A nanobody against an ACT domain-containing protein

The surface covered by this nanobody combined a strand, the loop following it and two helices of an ACT domain-containing protein from the Bacteroidota/Chlorobiota group. It offered both nonpolar and charged side chains. All structures and binding effects described here were predictions from computer models, not measurements.

Target sequence: MAKTKRVTYFKTRVEDRPGALLALAQDLKSKELGLIALKGVSQGGHGEILVVAKNADKLREHWNAAGILAEEGTAFLISGTDKTGALVKSLEALKEAGVNIVAIEAVAAGEKFGTVVWVDPADIEKTAQALRVK

Starting nanobody sequence: QVQLVESGGGLVQAGGSLRLSCAASGSTSNIFAMGWYRQAPGKQRELVAVILSEDLKFYADSVEGRSTISSDNAKNTVYLQLSSLKPEDTAVYYCNAPSYYSKRSVDFERYWGQGTQVTVSS

Backbone model:
């Protein structure tokens, strides 16, 4: 069975240019901020970046200090062995609870998979109940 | 201690351009970002642009596409080029530099310049 937990995500917007993601990753590395997830989307000349860090409080403090924290919120990390069936069971639970997924990012590496699920803020507690997260 | 000195403000017609400069001096080694904020009368101070490196720059929506932030590390100076200026860009523009107390600290001190007035006439 997949394991699910709440995670804190942080959002910023960078100028969309070659090397921006590398520079961001280097900055996070310099502050010893381990990554759980990084999502970058190019939009109209800028990159919208969402980060889930292992140390959420340290990332919040760093981006607040830089003045670049645009948004902070709750998402859900679903992790387990590399099996599509385990992810499907989680998605079925969300369907049955009537939760609409705003965005999803799923990646497998070797035997493990990890999925970050974003929902409407109004659905956070319903999602937590459906995924059996405390 | 860090001192920040802005220059380049003034009166400009709508549609015009200005280049703001901010020179940093003093104990600058733990500064990890430099940027520009602005404050119009009766409003909260808001971010305009921040640079962490030449490849890592951030812009507020209100100036996206109309501004460029850059740095000259040899002069410890950060520039903000504003173009296609609008009356709503009228504000005092402040240079800002956050600095950690040490490389391992999560605590920081935020330094501000005195501000430079930008006035955009219609």
């Amino acid at each position: 069975m997949a394991k699910t937990k709440r995670v804190t995500y942080f959002k910023t917007r960078v100028e969309d240019r070659p090397g921006a993601l590398l520079a961001l990753a280097q900055d996070l590395k310099s502050k010893e901020l381990g990554l759980i997830a990084l999502k970058g989307v190019s939009q109209g000349g800028h990159g919208e970046i969402l980060v889930v860090a292992k140390n959420a409080d340290k990332l919040r403090e760093h981006w607040n200090a830089a003045g670049i924290l645009a948004e902070e919120g709750t998402a859900f990390l679903i992790s387990g062995t590399d099996k599509t069936g385990a992810l499907v069971k989680s998605l079925e639970a969300l369907k049955e609870a009537g939760v609409n997924i705003v965005a999803i990012e799923a990646v497998a590496a070797g035997e493990k998979f990890g999925t970050v699920v974003w929902v409407d803020p109004a659905d956070i507690e319903k999602t937590a109940q459906a995924l059996r997260v405390k | 201690q860090v001192q920040l000195v802005e220059s380049g403000g003034g009166l400009v017609q709508a549609g015009g351009s200005l280049r703001l400069s901010c020179a940093a001096s003093g104990s600058t080694s733990n500064i990890f970002a430099m940027g520009w904020y602005r404050q119009a009368p009766g409003k909260q101070r808001e971010l305009v642009a921040v640079i962490l490196s030449e490849d890592l720059k951030f812009y507020a929506d209100s100036v996206e596409g109309r501004s460029t932030i850059s740095s000259d590390n040899a002069k410890n100076t950060v520039y903000l080029q504003l173009s296609s200026l609008k009356p709503e860009d009228t504000a005092v523009y402040y240079c800002n530099a956050p600095s950690y107390y040490s490389k391992r600290s999560v605590d920081f001190e935020r330094y501000w310049g005195q501000g430079t007035q930008v006035t955009v006439s219609s």

Residues are numbered sequentially along each chain, without an antibody numbering scheme. At the start, the nanobody's CDR2 loop lay along the target strand at Thr12 to Glu15, while CDR1 and CDR3 met the target helix bearing Lys58, His62 and Ala65. Each mutant was made from, and compared with, the best design so far, called the parent.

Once Phe108→Ala was made in CDR3, the nanobody was predicted to grip the target more tightly than its parent. The phenylalanine had rested on target Ala65, whereas the alanine lay against target Glu61 and formed a backbone hydrogen bond to it. Nanobody Val106 lost its contact with Glu61, and nanobody Arg110 its hydrogen bond to the backbone of target Asn64. The loop may have settled differently, although this exchange of contacts did not clearly explain the gain. The mutant became the parent.

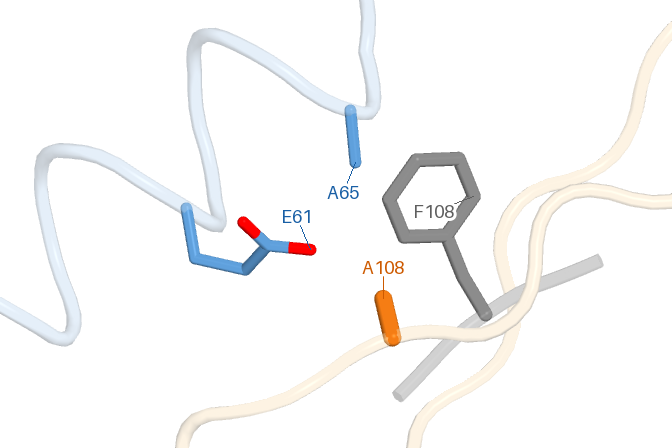
Phe108→Ala beside target Glu61 and Ala65, with the old side chain gray, the new one orange and target residues blue, as in all the close-ups. In every panel, a dashed line is a polar contact in that particular model; the description keeps to bonds found in a majority of the models.

When Tyr59→Trp was introduced in CDR2, the modelled complex was about as tight as before. The tyrosine had only grazed target Glu15. The tryptophan reached target Val14, Glu15 and His46 and made a backbone hydrogen bond to Arg13, but neighboring nanobody Phe58 lost its contact with Val14. The extra contacts brought no evident net benefit, and the parent was kept.

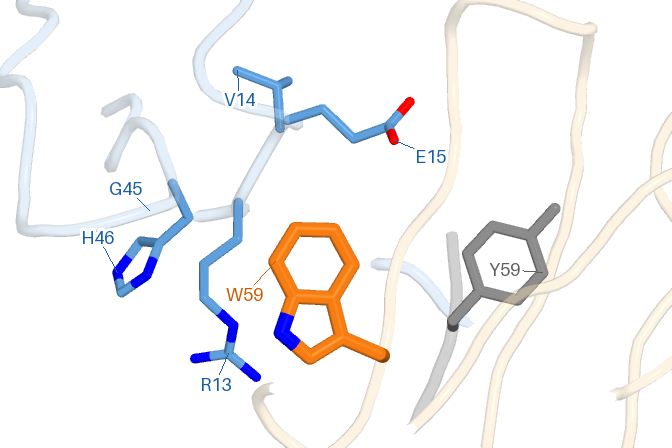
Tyr59→Trp with target Arg13, Val14, Glu15 and His46.

Binding was evaluated for Phe58→Leu in CDR2, which was predicted to weaken it. The phenylalanine had spanned target Thr12, Arg13, Val14 and Ile68, and leucine retained only Arg13 and Ile68. The flat ring probably fitted between strand and loop in a way that the shorter, branched side chain could not. Phe58 stayed.

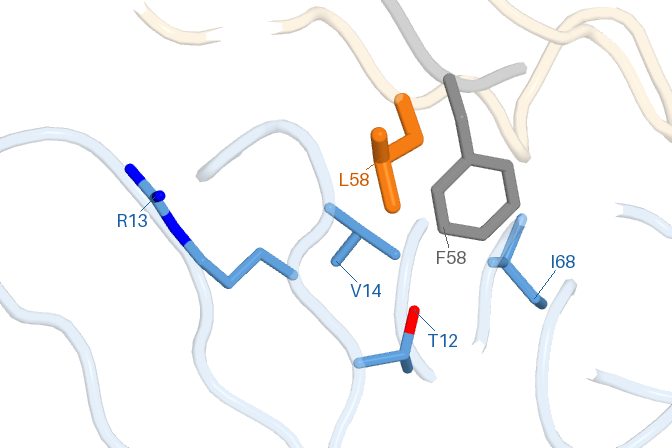
Phe58→Leu with target Thr12, Arg13, Val14 and Ile68.

For Phe32→Leu + Tyr100→Met, in CDR1 and CDR3, the prediction was a setback. Leu32 kept the phenylalanine's contact with target His62 but traded Ala65 for Lys31. Met100 still touched His62, yet lacked the tyrosine's hydrogen bond to it and its contact with Lys31. Two rings had been removed from around one histidine, and either loss could have been responsible. Neither substitution was kept.

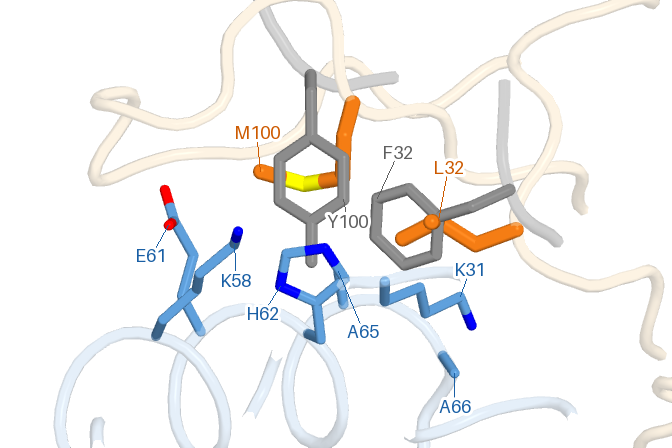
Phe32→Leu + Tyr100→Met with target Lys31, His62, Ala65 and their neighbors.

With Val106→Asp in CDR3, the nanobody was expected to hold the target more firmly than the parent did. Valine had simply leaned against target Lys58. Aspartate preserved that contact and added a salt bridge, while adjacent nanobody Ser105 gained a backbone hydrogen bond to target Lys31. A negative charge evidently suited this lysine-bearing patch. The mutant, carrying Ala108 and Asp106, became the parent.

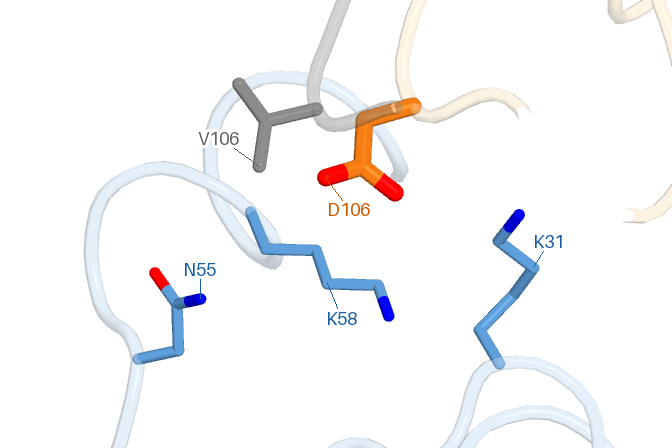
Val106→Asp with target Lys31, Asn55 and Lys58.

Introducing Leu56→Phe + Tyr100→Phe gave a weaker modelled complex. In CDR2, Phe56 extended the leucine's contacts with target Ala23 and Leu24 to Val14, Asp27 and Ile68, but nanobody Lys57 lost its backbone hydrogen bond to target Glu15. Phe100, lacking a hydroxyl, lost the hydrogen bond and packing with target His62 and only brushed Lys31. The lost bonds may have outweighed the broader packing, though the two substitutions could not be judged separately. The parent was retained.

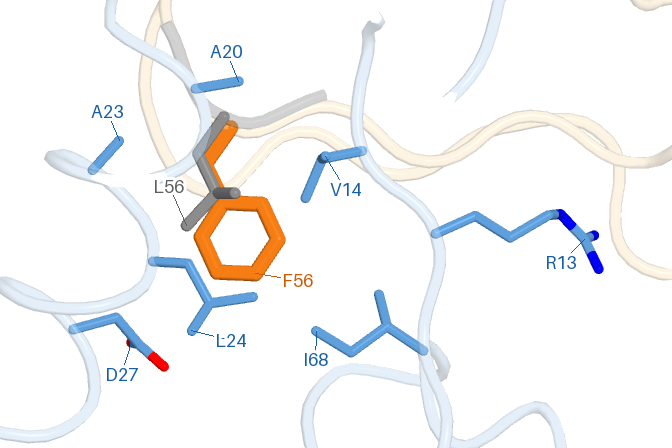
Leu56→Phe with target Val14, Ala23, Leu24, Asp27, Ile68 and their neighbors.

Phe32→Tyr was evaluated next and was predicted to hurt binding severely. The phenylalanine had lain against target His62, Ala65 and Ala66. The tyrosine hydrogen-bonded to the backbone of His62 and touched Lys31, but left both alanines, and nanobody Ala33 also lost Ala66. Accommodating the hydroxyl apparently drew the ring off a nonpolar patch, a cost that the new bond did not repay. Phe32 remained.

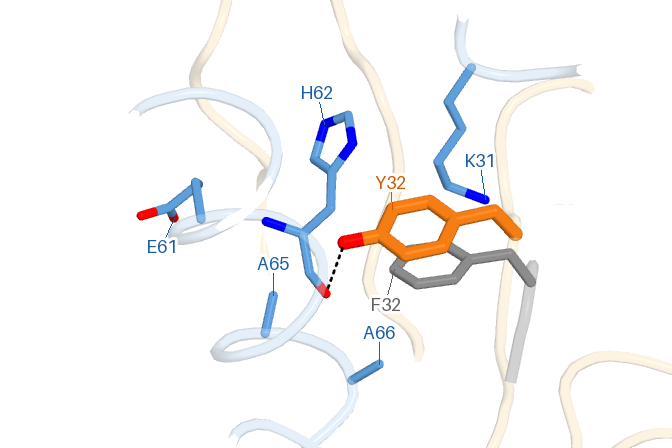
Phe32→Tyr with target Lys31, Glu61, His62, Ala65 and Ala66.

The computed verdict on Tyr59→Arg was a neutral change. Arginine touched target Glu15, as tyrosine had, and added a salt bridge to it. Elsewhere, nanobody Asp106 gained a salt bridge to target Lys31. These pairings did not explain the unchanged result, although exposed charges often gain little by exchanging water for each other. The parent stood.

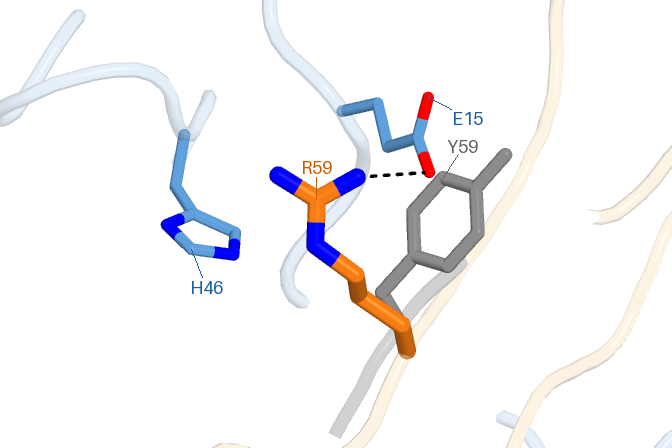
Tyr59→Arg with target Glu15 and His46.

Once Tyr100→Ala was made, the predicted grip was far looser than the parent's. Alanine could neither reach target His62 nor hydrogen-bond to it, and it scarcely met Lys31. Nanobody Ser105 also lost its hydrogen bond to Lys31, and Asp106 its packing and salt bridge with target Lys58. The tyrosine therefore seemed both to bind the target and to support the rest of CDR3. It was retained.

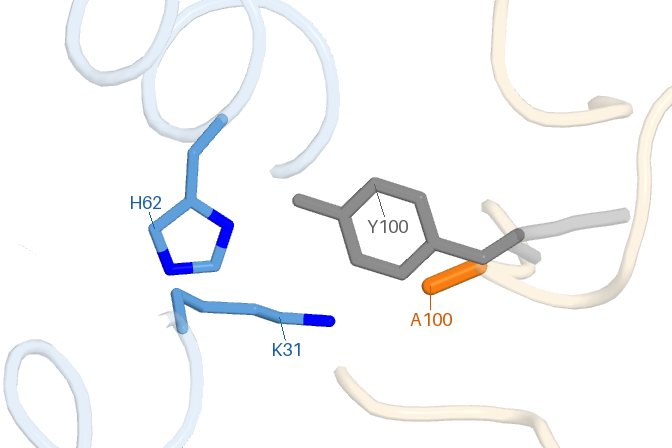
Tyr100→Ala with target Lys31 and His62.

When Phe32→Tyr + Pro98→Leu was introduced, the modelled complex was much weaker. Tyr32 hydrogen-bonded to target Asp27 and His62 but again left Ala65 and Ala66. In CDR3, Leu98 touched both alanines, where proline had touched only Ala65, while the nanobody's Ser105 bond to Lys31 and Asp106 packing against Lys58 disappeared. Tyr32 alone had already caused a large predicted loss, so the result showed only that Leu98 did not rescue it. The pair was discarded.

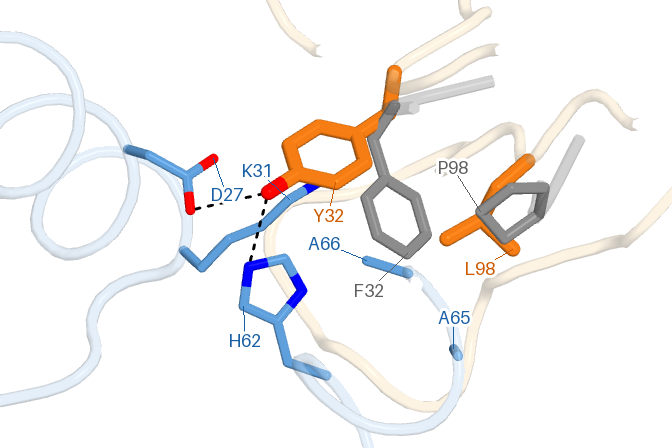
Phe32→Tyr + Pro98→Leu with target Asp27, Lys31, His62, Ala65 and Ala66.

Binding was evaluated for Leu52→Phe + Ala108→Phe, which was predicted to strengthen it. In CDR2, Leu52 had made only glancing contact with target Asp27 and Ala66, whereas Phe52 sat against both and reached Ile68. Ala108, which in this parent just skimmed target Ala65, gave way to the original phenylalanine, now touching Glu61 and Ala65. Nanobody Ala33 lost its contact with Ala66. Both rings plausibly filled loosely occupied space, but neither could be credited alone. This mutant, with Phe52, Asp106 and the restored Phe108, became the parent.

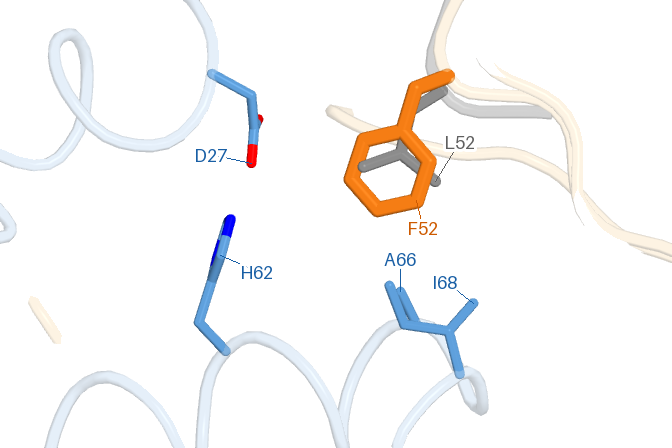
Leu52→Phe with target Asp27, His62, Ala66 and Ile68.

For Phe58→Tyr, the predicted outcome was a setback. Like leucine earlier, tyrosine kept target Arg13 and Ile68 but lost Thr12 and Val14. A new contact between nanobody Leu47 and target Gly67, and a backbone hydrogen bond from nanobody Tyr59 to Arg13, did not compensate. The site seemed to favor the exact shape of phenylalanine over aromatic character in general, and Phe58 was kept.

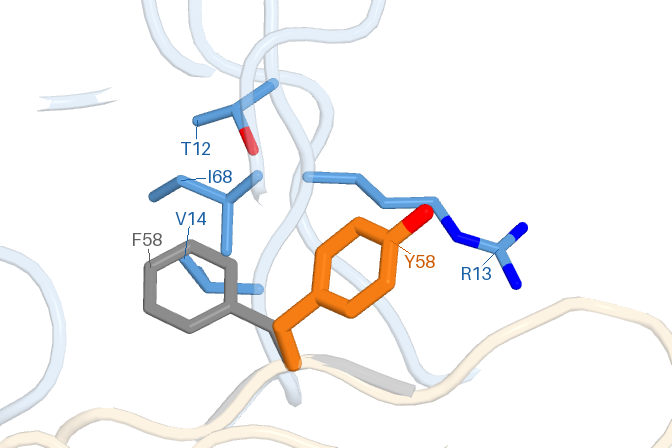
Phe58→Tyr with target Thr12, Arg13, Val14 and Ile68.

With Asp55→Tyr in CDR2, the nanobody was expected to bind far more loosely than the parent. The aspartate had formed a salt bridge with target Arg17, which a bulky, uncharged ring could not replace. That loss may have mattered especially because nanobody Lys57 placed a positive charge near the same arginine. However, the mutant could not be placed reliably on the target, so its contacts were unknown. Asp55 stayed.

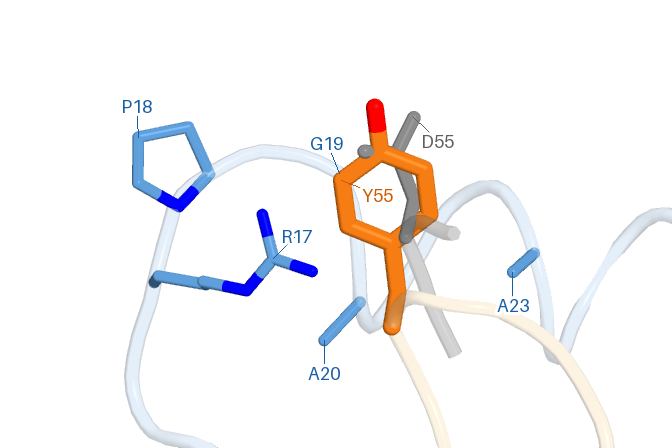
Asp55→Tyr with target Arg17, Pro18, Gly19, Ala20 and Ala23.

Introducing Pro98→Ala + Asp106→Val weakened the modelled complex. Ala98 touched target Ala65 just as proline had. Val106 still lay against target Lys58 but gave up the aspartate's salt bridges to Lys31 and Lys58, and nanobody Ser105 lost its hydrogen bond to Lys31. Since the reverse change at position 106 had helped by itself, the missing charge was the likelier cause, though removing the rigid proline may have contributed. The parent was unchanged.

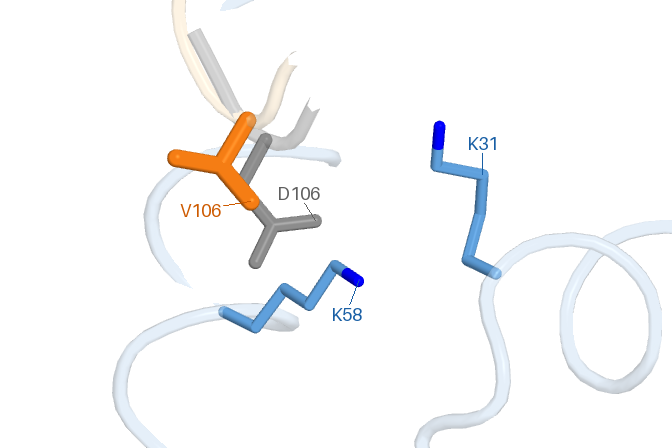
Asp106→Val with target Lys31 and Lys58.

Phe52→Val + Arg110→Asp was evaluated and was predicted to impair binding greatly. Phe52 had covered target Asp27, Ala66 and Ile68, and Arg110, in CDR3, had hydrogen-bonded to the backbone of target Ala65. Valine is much shorter than phenylalanine, and aspartate cannot donate such a bond. No dependable binding arrangement emerged, so these remained possible explanations, and neither substitution was kept.

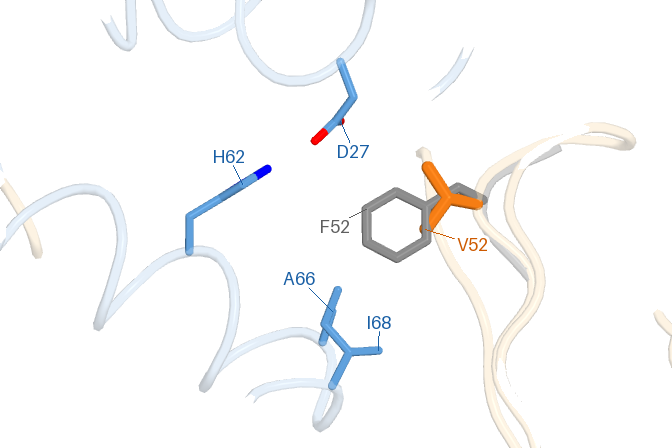
Phe52→Val, with the mutant overlaid on the parent's pose, beside target Asp27, His62, Ala66 and Ile68.

Phe108→Leu amounted to a neutral change in the prediction. Leucine met target Glu61 and Ala65 as phenylalanine had, although nanobody Phe32 lost its contact with Ala65. Together with the earlier alanine mutant, this suggested that position 108 did not require a ring. The parent was kept.

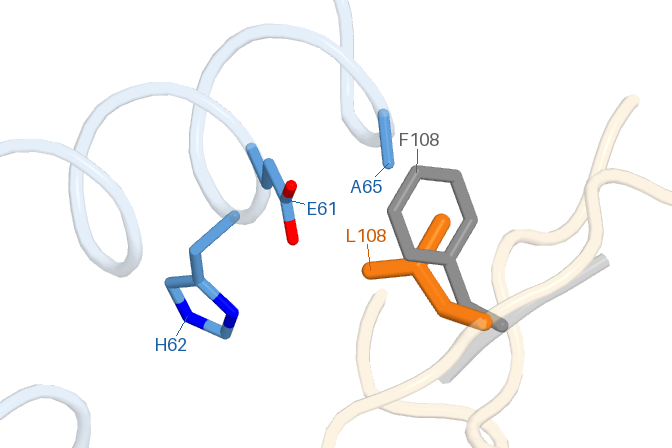
Phe108→Leu with target Glu61, His62 and Ala65.

Once Arg110→Val was made, the nanobody was predicted to grip about as tightly as the parent. Valine lost the arginine's hydrogen bond to the backbone of target Ala65 and made only slight contact with that residue, which nanobody Phe32 also ceased to touch. The bond thus appeared dispensable, suggesting that the earlier double mutant had suffered from Val52, the negative charge of Asp110, or both. The parent was retained.

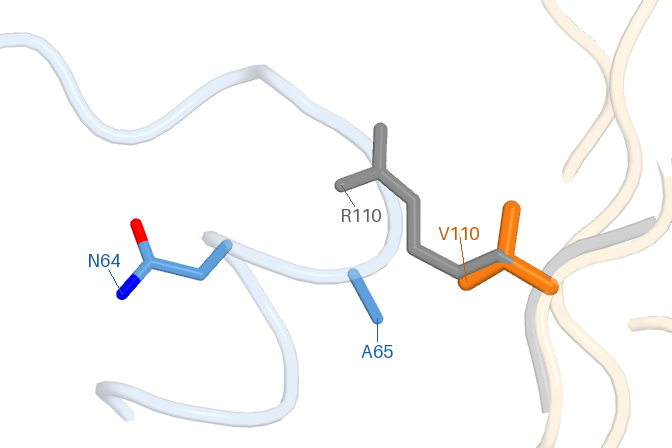
Arg110→Val with target Asn64 and Ala65.

The best design overall was the Leu52→Phe + Ala108→Phe mutant. Because position 108 had returned to its original residue, it differed from the start only by Leu52→Phe + Val106→Asp. It was predicted to bind far better than the starting nanobody, with a confidently modelled interface.

Final nanobody sequence: QVQLVESGGGLVQAGGSLRLSCAASGSTSNIFAMGWYRQAPGKQRELVAVIFSEDLKFYADSVEGRSTISSDNAKNTVYLQLSSLKPEDTAVYYCNAPSYYSKRSDDFERYWGQGTQVTVSS

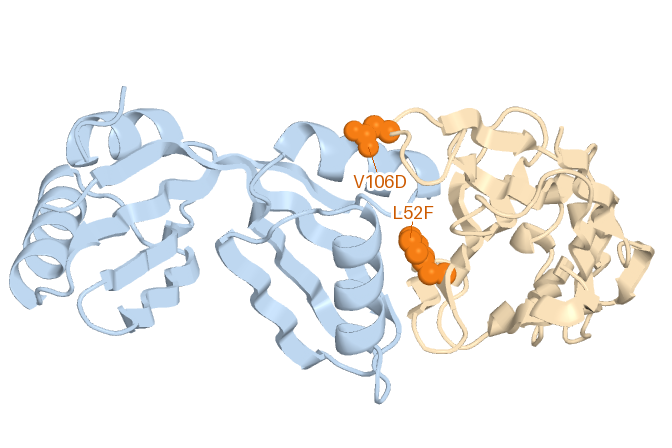
The final complex, with the target pale blue, the nanobody pale orange and the side chains that differ from the start shown as orange spheres.

For this target, the predictions favored well-fitted rings flanked by complementary charges. The nanobody was best served by Phe58 across target Thr12 to Val14 and Ile68, Phe32 against His62 and Ala65, and Tyr100 both covering and hydrogen-bonding to His62. Phe52 over target Asp27, Ala66 and Ile68 belonged to the best design, although its effect was never isolated. Acidic side chains were favored at nanobody position 55, facing Arg17, and position 106, facing Lys31 and Lys58. Positions 59, 108 and 110 tolerated some variety. The predictions argued against adding a hydroxyl at 32 or 58, shrinking 58 or 100, and replacing either aspartate with an uncharged residue. Extra contacts were no assurance of tighter predicted binding, particularly when they displaced existing ones.